The target is an MmcQ/YjbR family DNA-binding protein from Vibrio.

Target sequence: MNRFCLRIVVQLKSLVSLLLSYKGSTEEFPFGPETQVFKVKGKMFALIGRREGKDFINLKADPEDVPFLIEQFESISGGYHMNKRHWVTVTLDHSENEIVLEDLIAKSYQLVVSKLTKAQKLALSI

Starting nanobody, numbered sequentially rather than by an antibody scheme: EVQLVESGGGLVQPGGSLTLSCAASGFTVSNYKMAWYRQAPGKKRELVAGIIDDTRRVYMDSVKGRFTISRDNAKNSVYLQMNSLRAEDTAVYYCARISFMRITGKWSFHWGQGTLVTVSS

Co-folded model of the target and the binder:
């Protein structure tokens, strides 16, 4: 029998729910309905899109970690249409995503929040 | 000091079985995400299997149903049971600890020296 059920596919509804669960997170469609942008206090921390028939997410990363993440994880590459020093792209059809994706999202949110003004941070109740 | 020592590699015929072991010291394996990676000559290192937490395991597609990752907390060790081995499973296998350190905000990756698995007739 086919092994199609052994493929790991991230459920986009669950991923969107997770992204929206971050304090102050909002969803926008600035490039049309196929691209979902997630922001906190007007700053993007995640972008979901599709390329070559596969879903992906762009996430901010520490520039010191970017080369290391790309080396360690098959699903991670330099940010697609993003500054490749500060962003990575995660293709959402790899089993390794279950190991790392939640932590990558948390880090992206943390990095963006860390650059907000004191007033903006206070408004998030953090 | 974090140390990971792999063992159990060797030469095996197609269809055969091996159990790889990873003895860990300097940390408690149950507190971390643990994984097996492999690297064949001229290829990028790839995830084989991982332990996310007490219940969740992940496997690359080509090993699902053939390989099983497990851990023994009393022995502070991680295992990879490899069944129905194929020539394309030939690689150096590495045990890895993968963590995101919330306090420092840094990813931390540790792996051992690896153990060679050769599958040939």
């Amino acid at each position: 029998m086919n092994r199609f059920c052994l493929r790991i596919v991230v459920q986009l509804k669950s991923l969107v729910s997770l992204l929206l669960s971050y304090k102050g997170s909002t969803e926008e469609f600035p490039f049309g309905p196929e691209t979902q942008v997630f922001k906190v206090k007007g700053k993007m921390f995640a972008l979901i899109g599709r390329r070559e028939g596969k879903d992906f997410i762009n996430l901010k990363a520490d520039p010191e970690d970017v080369p290391f993440l790309i080396e360690q994880f098959e699903s991670i590459s330099g940010g697609y249409h993003m500054n490749k020093r500060h962003w990575v792209t995660v293709t959402l059809d790899h089993s390794e995503n279950e190991i790392v994706l939640e932590d990558l999202i948390a880090k992206s949110y943390q990095l963006v929040v860390s650059k907000l003004t004191k007033a903006q941070k206070l408004a998030l109740s953090i | 000091e974090v140390q990971l020592v792999e063992s159990g590699g060797g030469l095996v015929q197609p269809g055969g079985s091996l159990t790889l072991s990873c003895a860990a010291s300097g940390f408690t394996v149950s507190n971390y995400k643990m994984a097996w990676y492999r690297q064949a000559p001229g290829k990028k290192r790839e995830l084989v299997a991982g332990i996310i937490d007490d219940t969740r395991r992940v496997y690359m597609d080509s090993v699902k149903g053939r390989f099983t990752i497990s851990r023994d907390n009393a022995k502070n060790s991680v295992y990879l049971q490899m069944n129905s081995l194929r020539a394309e499973d030939t690689a150096v296998y590495y045990c890895a600890r993968i963590s995101f350190m919330r306090i420092t905000g840094k990813w931390s990756f540790h792996w051992g020296q690896g153990t060679l698995v050769t599958v040939s007739s």

All structures and binding effects described here were predicted computationally, not measured in a lab.

## Candidate 1: G50S+R56S+F100N

Versus the starting design, G50S+R56S+F100N was predicted to bind about equally well. In CDR2, Ser50 rested against target Ile99, which the glycine had only grazed, while Ser56 gave up the arginine's faint contact with target Glu102. In CDR3, Asn100 lost the phenylalanine's packing against target Asp103 and Lys107, although binder Met101 now reached that lysine. The gains and losses may have cancelled, and the starting design remained the current lead.

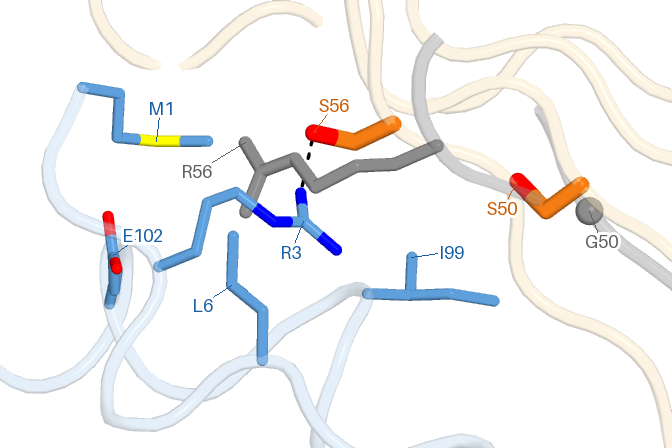
R56S and G50S with target residues including Ile99 and Glu102, with old side chains in gray, new ones in orange and target residues in blue. Dashes in these pictures mark polar contacts in a single prediction; the discussion ignores those that don't recur across predictions.

## Candidate 2: G105Y

Next up was G105Y, and the predicted call was enhanced binding. Binder Gly105, in CDR3, had offered only a backbone hydrogen bond to target Lys107. Tyrosine kept that bond and laid its side chain against target Lys107 and Gln110. Both have methylene groups that an aromatic ring can cover, which probably explained the gain. This became the current lead.

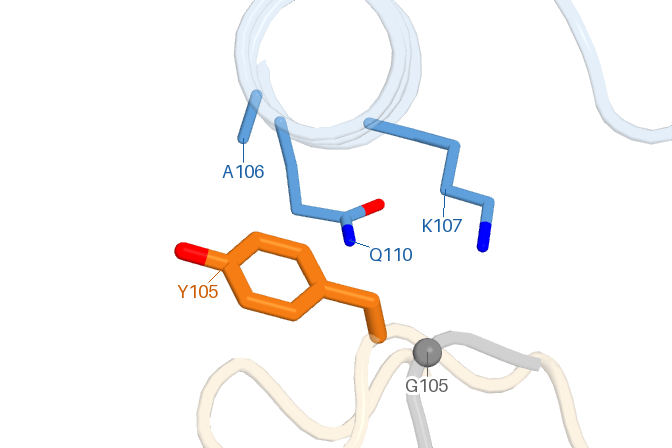
G105Y with target Ala106, Lys107 and Gln110.

## Candidate 3: W107Y

W107Y made predicted binding much weaker. Trp107 in CDR3 had covered target Leu69, Val100 and Leu104, along with Asp65 and Asp103. Tyrosine reached most of the same residues, trading target Asp65 for Phe68, so the contacts alone hardly explained so large a drop. One possibility is that its hydroxyl was costly to bury in this largely hydrophobic patch.

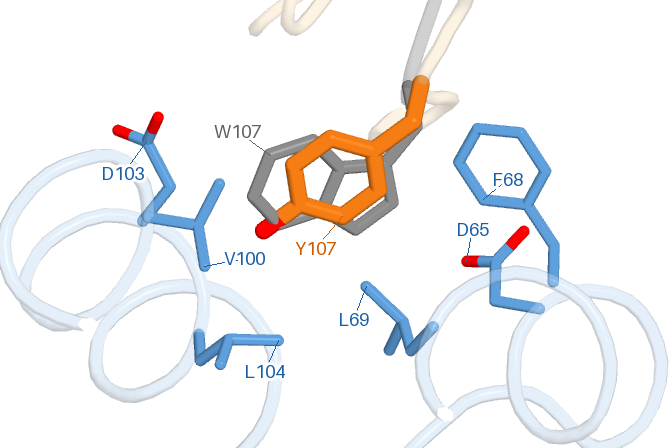
W107Y with target Asp65, Phe68, Leu69, Val100, Asp103 and Leu104.

## Candidate 4: K33D+I52V+Y105T

Honestly, the K33D+I52V+Y105T mutant looked like a big step backward in the prediction, and it could not be placed reliably on the target. In the current lead, Lys33 in CDR1 formed a salt bridge with target Asp103 and a hydrogen bond to the backbone of target Ile99. Aspartate would bring a like charge to that spot. The other mutations shrank binder Ile52, which had touched target Glu98 and Ile99, and removed the binder's Tyr105 ring. Any of them could have contributed.

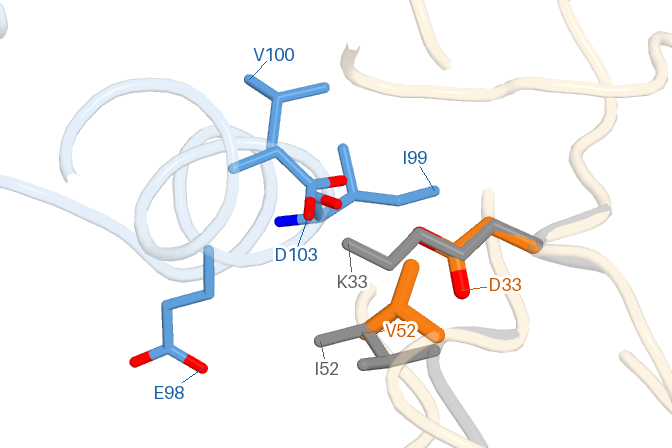
K33D and I52V laid onto the earlier design's pose, with target Glu98, Ile99, Val100 and Asp103.

## Candidate 5: K33R+Y105Q+W107H

Compared with the current lead, K33R+Y105Q+W107H was expected to bind far worse. The nanobody shifted, though its Arg33 kept the lysine's interactions and added a salt bridge to target Glu102. In CDR3, Gln105 lost target Lys107 and Gln110 and merely brushed Asp65, while His107 made no lasting contact. The extra charge pair apparently could not make up for the lost aromatic packing.

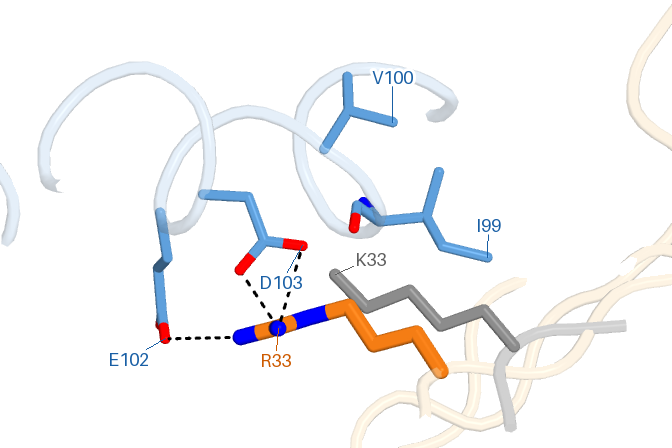
K33R with target Ile99, Val100, Glu102 and Asp103.

## Candidate 6: I52L+R56H+R102F

For I52L+R56H+R102F, the computed call was sharply reduced binding. Binder Leu52 still sat against target Glu98 and Ile99, but two salt bridges in the current lead disappeared. Binder Arg56 had paired with target Glu102, whereas histidine hydrogen-bonded to target Glu98. Arg102 in CDR3 had paired with target Asp103 and leaned on Ala106, whereas phenylalanine only skimmed that alanine. Losing both links to this acidic helix was a plausible cause, though their effects were not separated.

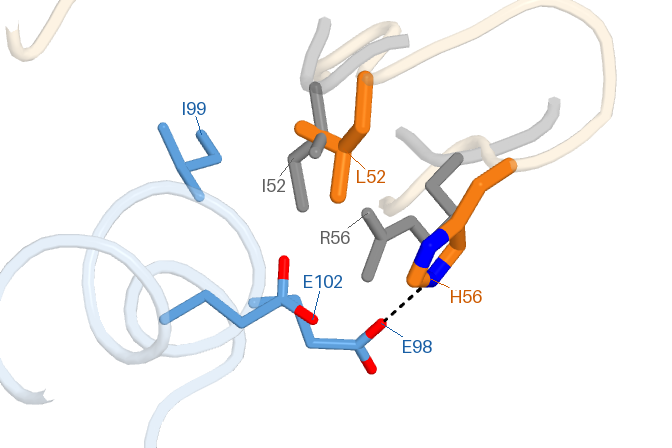
I52L and R56H with target Glu98, Ile99 and Glu102.

## Candidate 7: K33W+Y105W+W107K

K33W+Y105W+W107K made modelled binding far weaker. No trustworthy complex emerged, so only the old contacts offered clues. Binder Trp33 could not replace the salt bridge to target Asp103, and binder Lys107 would put a charge where tryptophan had covered target Leu69, Val100 and Leu104. With those changes alongside it, the larger ring at binder position 105 could not be judged.

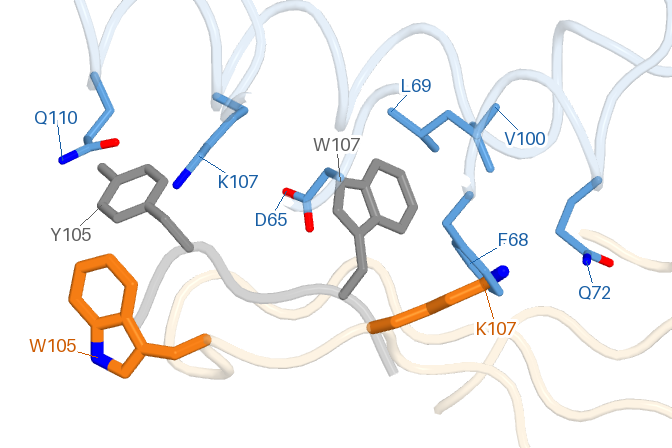
Y105W and W107K laid onto the earlier design's pose, with target residues including Leu69, Val100, Lys107 and Gln110.

## Candidate 8: K33T+F100L+R102Y

Frankly, K33T+F100L+R102Y looked like a major setback for predicted binding. The binder moved, and both of its salt bridges to target Asp103, from Lys33 and Arg102, were gone, as was the packing of its Phe100 against target Asp103 and Lys107. The replacements made only glancing contacts around target Ile99 and Asp103. A new salt bridge from binder Lys106 to target Glu64 evidently did not compensate.

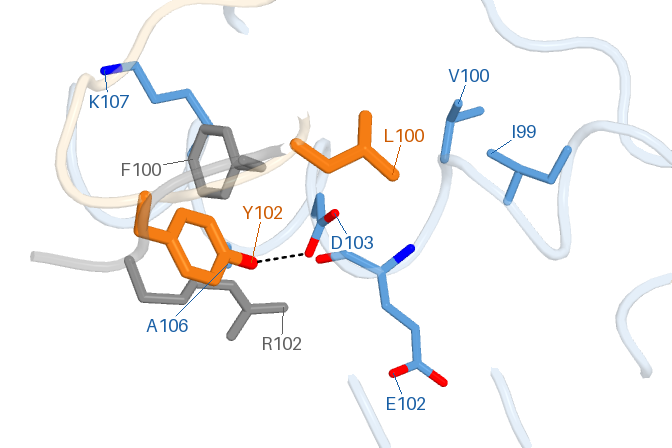
R102Y and F100L with target residues including Ile99, Asp103, Ala106 and Lys107.

## Candidate 9: K33T+I52Y+F100Y

Against the current lead, K33T+I52Y+F100Y was predicted to bind much worse, and its position on the target was uncertain. Binder Thr33 lacked the reach and charge that lysine had used to engage target Asp103. Binder Tyr52 added bulk where isoleucine had met target Glu98 and Ile99, and binder Tyr100 added a hydroxyl to the ring that had met target Asp103 and Lys107. The loss could not be assigned to any one of them.

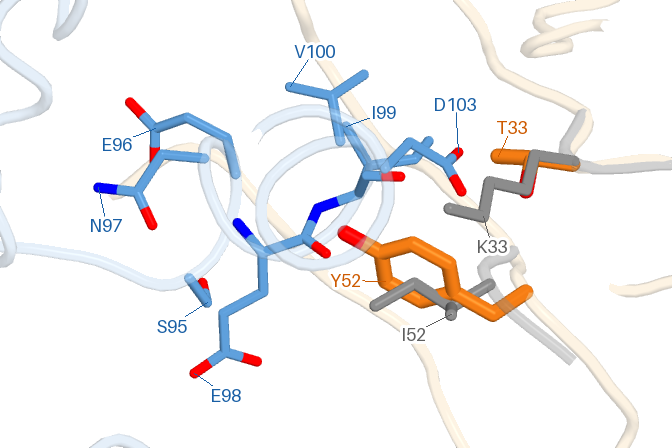
I52Y and K33T laid onto the earlier design's pose, with target residues including Glu98, Ile99 and Asp103.

## Candidate 10: Y105S

Then came Y105S, with a predicted call of reduced binding. Serine kept the backbone hydrogen bond to target Lys107 and made another hydrogen bond to target Gln110, but it lost the ring's packing against both. This suggested that covering these side chains was worth more than a small polar contact, for which water competes.

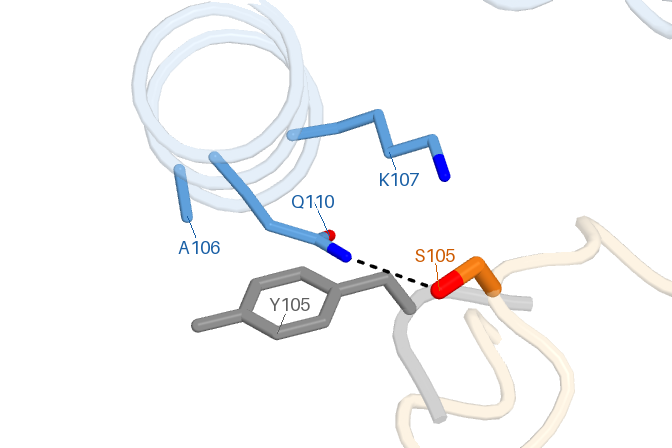
Y105S with target Ala106, Lys107 and Gln110.

## Candidate 11: R56N

R56N made computed binding weaker. The short, neutral asparagine lost the salt bridge to target Glu102 and found no stable partner, and binder Ile52 slipped off target Ile99. The charge pair therefore seemed useful. R56S may have been tolerated in candidate 1 because the arginine scarcely reached target Glu102 in the starting design, or because the accompanying mutations offset it.

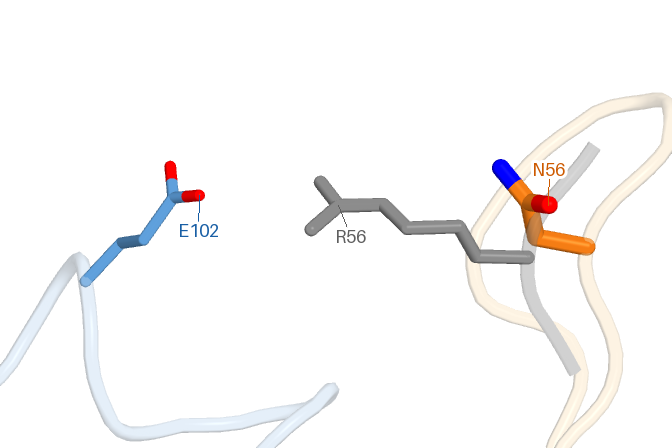
R56N with target Glu102.

## Candidate 12: K33A

Honestly, the K33A mutant looked like a large step backward in the model. Alanine lost the salt bridge to target Asp103 and the hydrogen bond to the backbone of target Ile99, and retained only a trace of the packing there. This isolated binder Lys33 as a key residue, probably because its amine serves both polar partners while its hydrocarbon stem lies against the isoleucine.

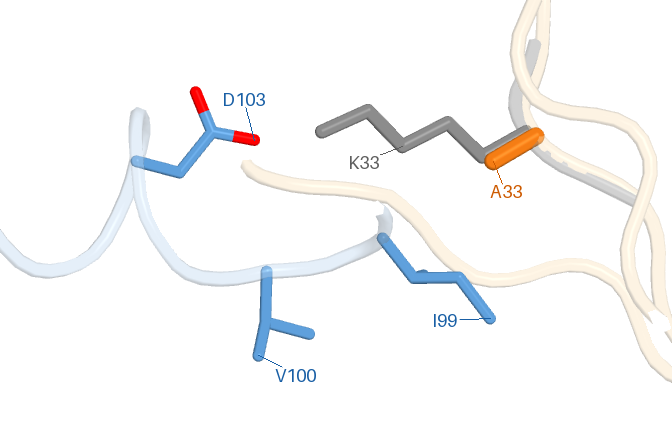
K33A with target Ile99, Val100 and Asp103.

## Candidate 13: V58D+R102Y

Versus the current lead, V58D+R102Y was predicted to bind better. In CDR2, Val58 had touched target Ser95 and Glu96. Aspartate instead met target Asn97 and hydrogen-bonded to the backbone of Ile99, despite the nearby negative charge of Glu98. Binder Tyr102 replaced the arginine's salt bridge to target Asp103 with a hydrogen bond and packing, and kept contact with target Ala106.

Elsewhere, binder Tyr37 and Ile98 picked up target Gln72 and Phe73, respectively, while binder Tyr59 lost its backbone hydrogen bond to target Ser95. Either mutation or both could have driven the gain, and both joined G105Y in the current lead.

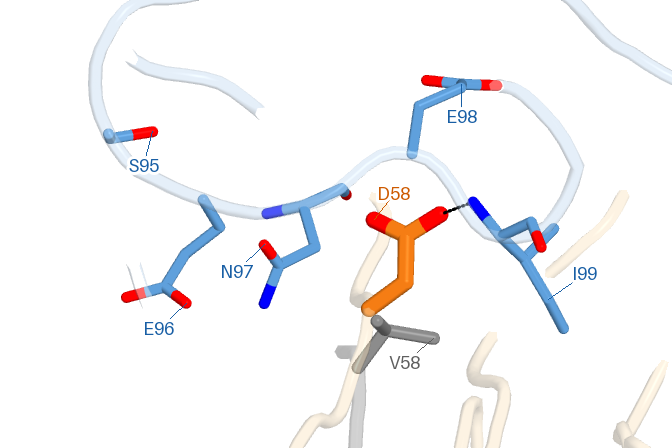
V58D with target Ser95, Glu96, Asn97, Glu98 and Ile99.

## Candidate 14: S99A+M101D+W107F

On S99A+M101D+W107F, the predicted call was enhanced binding. CDR3 positions 99 and 101 had no persistent target contact before or after. Binder Phe107 lost target Asp65 but kept Leu69, Val100, Asp103 and Leu104. Its contrast with tyrosine fitted the idea that this patch disfavors a hydroxyl, but the contacts did not explain the gain and no mutation was isolated. All three were carried forward.

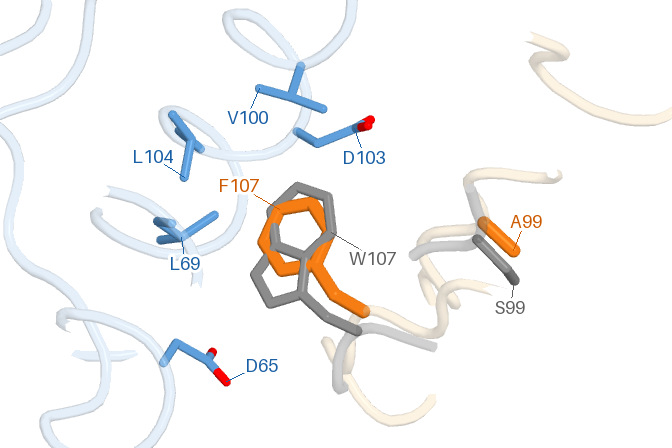
W107F and S99A with target Asp65, Leu69, Val100, Asp103 and Leu104.

## Candidate 15: D53P

D53P made predicted binding weaker. Neither residue at this CDR2 position held a contact with the target. Binder Asp61 no longer sat close to target Asp93, which should, if anything, have helped. The contacts thus gave no explanation, although proline may have strained the loop carrying binder Ile52 and Arg56.

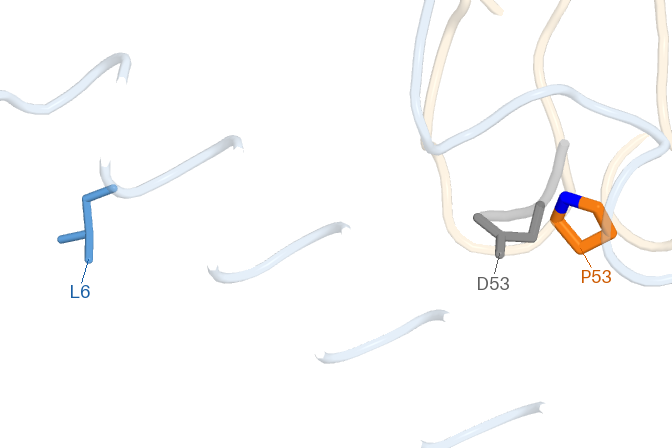
D53P with target Leu6.

## Candidate 16: D53V+Y105I

Frankly, D53V+Y105I looked like a severe loss of predicted binding, with no dependable model of the complex. Binder Tyr105 had been lying across target Ala106, Lys107 and Gln110, and branched isoleucine may have been a poor substitute for a flat ring. Binder Val53 could also have disturbed CDR2, so the cause remained unresolved.

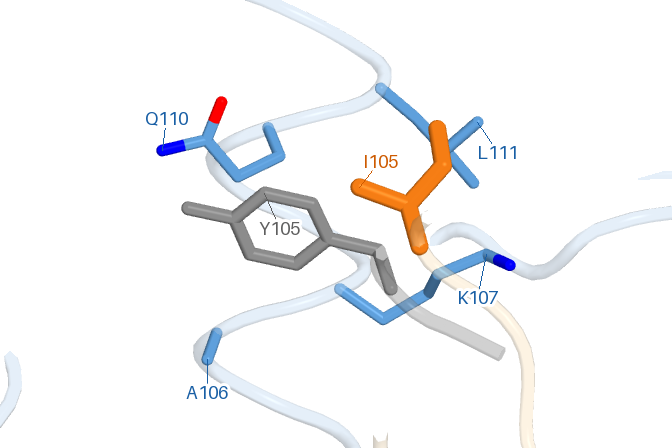
Y105I laid onto the earlier design's pose, with target Ala106, Lys107, Gln110 and Leu111.

## What this target wants from a binder

The best design overall was candidate 14, which carried V58D+S99A+M101D+R102Y+G105Y+W107F. It was predicted to bind far better than the starting nanobody, with a confidently modelled interface.

Final sequence: EVQLVESGGGLVQPGGSLTLSCAASGFTVSNYKMAWYRQAPGKKRELVAGIIDDTRRDYMDSVKGRFTISRDNAKNSVYLQMNSLRAEDTAVYYCARIAFDYITYKFSFHWGQGTLVTVSS

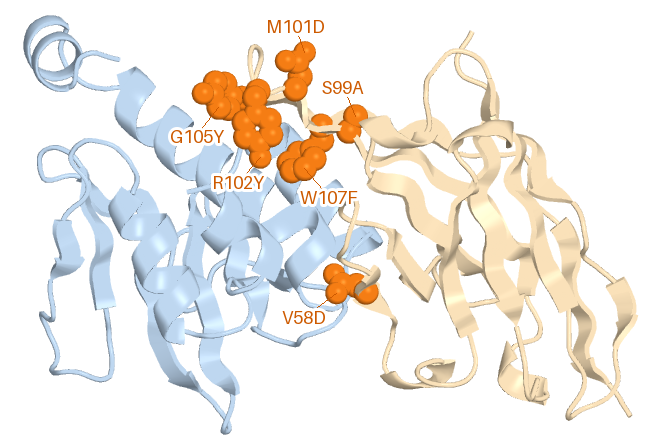
The whole final complex, with the target in pale blue, the binder in pale orange and side chains that differ from the start as orange spheres.

The predictions favored long, positive side chains facing the target's acidic helix. The clearest case was binder Lys33, which engaged target Asp103 and Ile99, supported by binder Arg56 against target Glu102. Charge matching was not the whole story, since binder Asp58 and Tyr102 were favored as a pair, hydrogen-bonding to the target's Ile99 backbone and Asp103.

They also favored aromatic rings in CDR3: tyrosine at 105 across target Ala106, Lys107 and Gln110, and phenylalanine or tryptophan at 107 against target Leu69, Val100 and Leu104. Further packing came from binder Ile52 and Ile98 on target Ile99, binder Phe100 on target Asp103 and Lys107, and binder Phe109 on target Phe68 and Phe73, though none of these was tested alone.

On the binder, the predictions argued against short, uncharged replacements for Lys33 or Arg56, serine at 105, tyrosine at 107 and proline at 53. Histidine and lysine at 107 appeared only in combinations, but those too were predicted to bind far worse.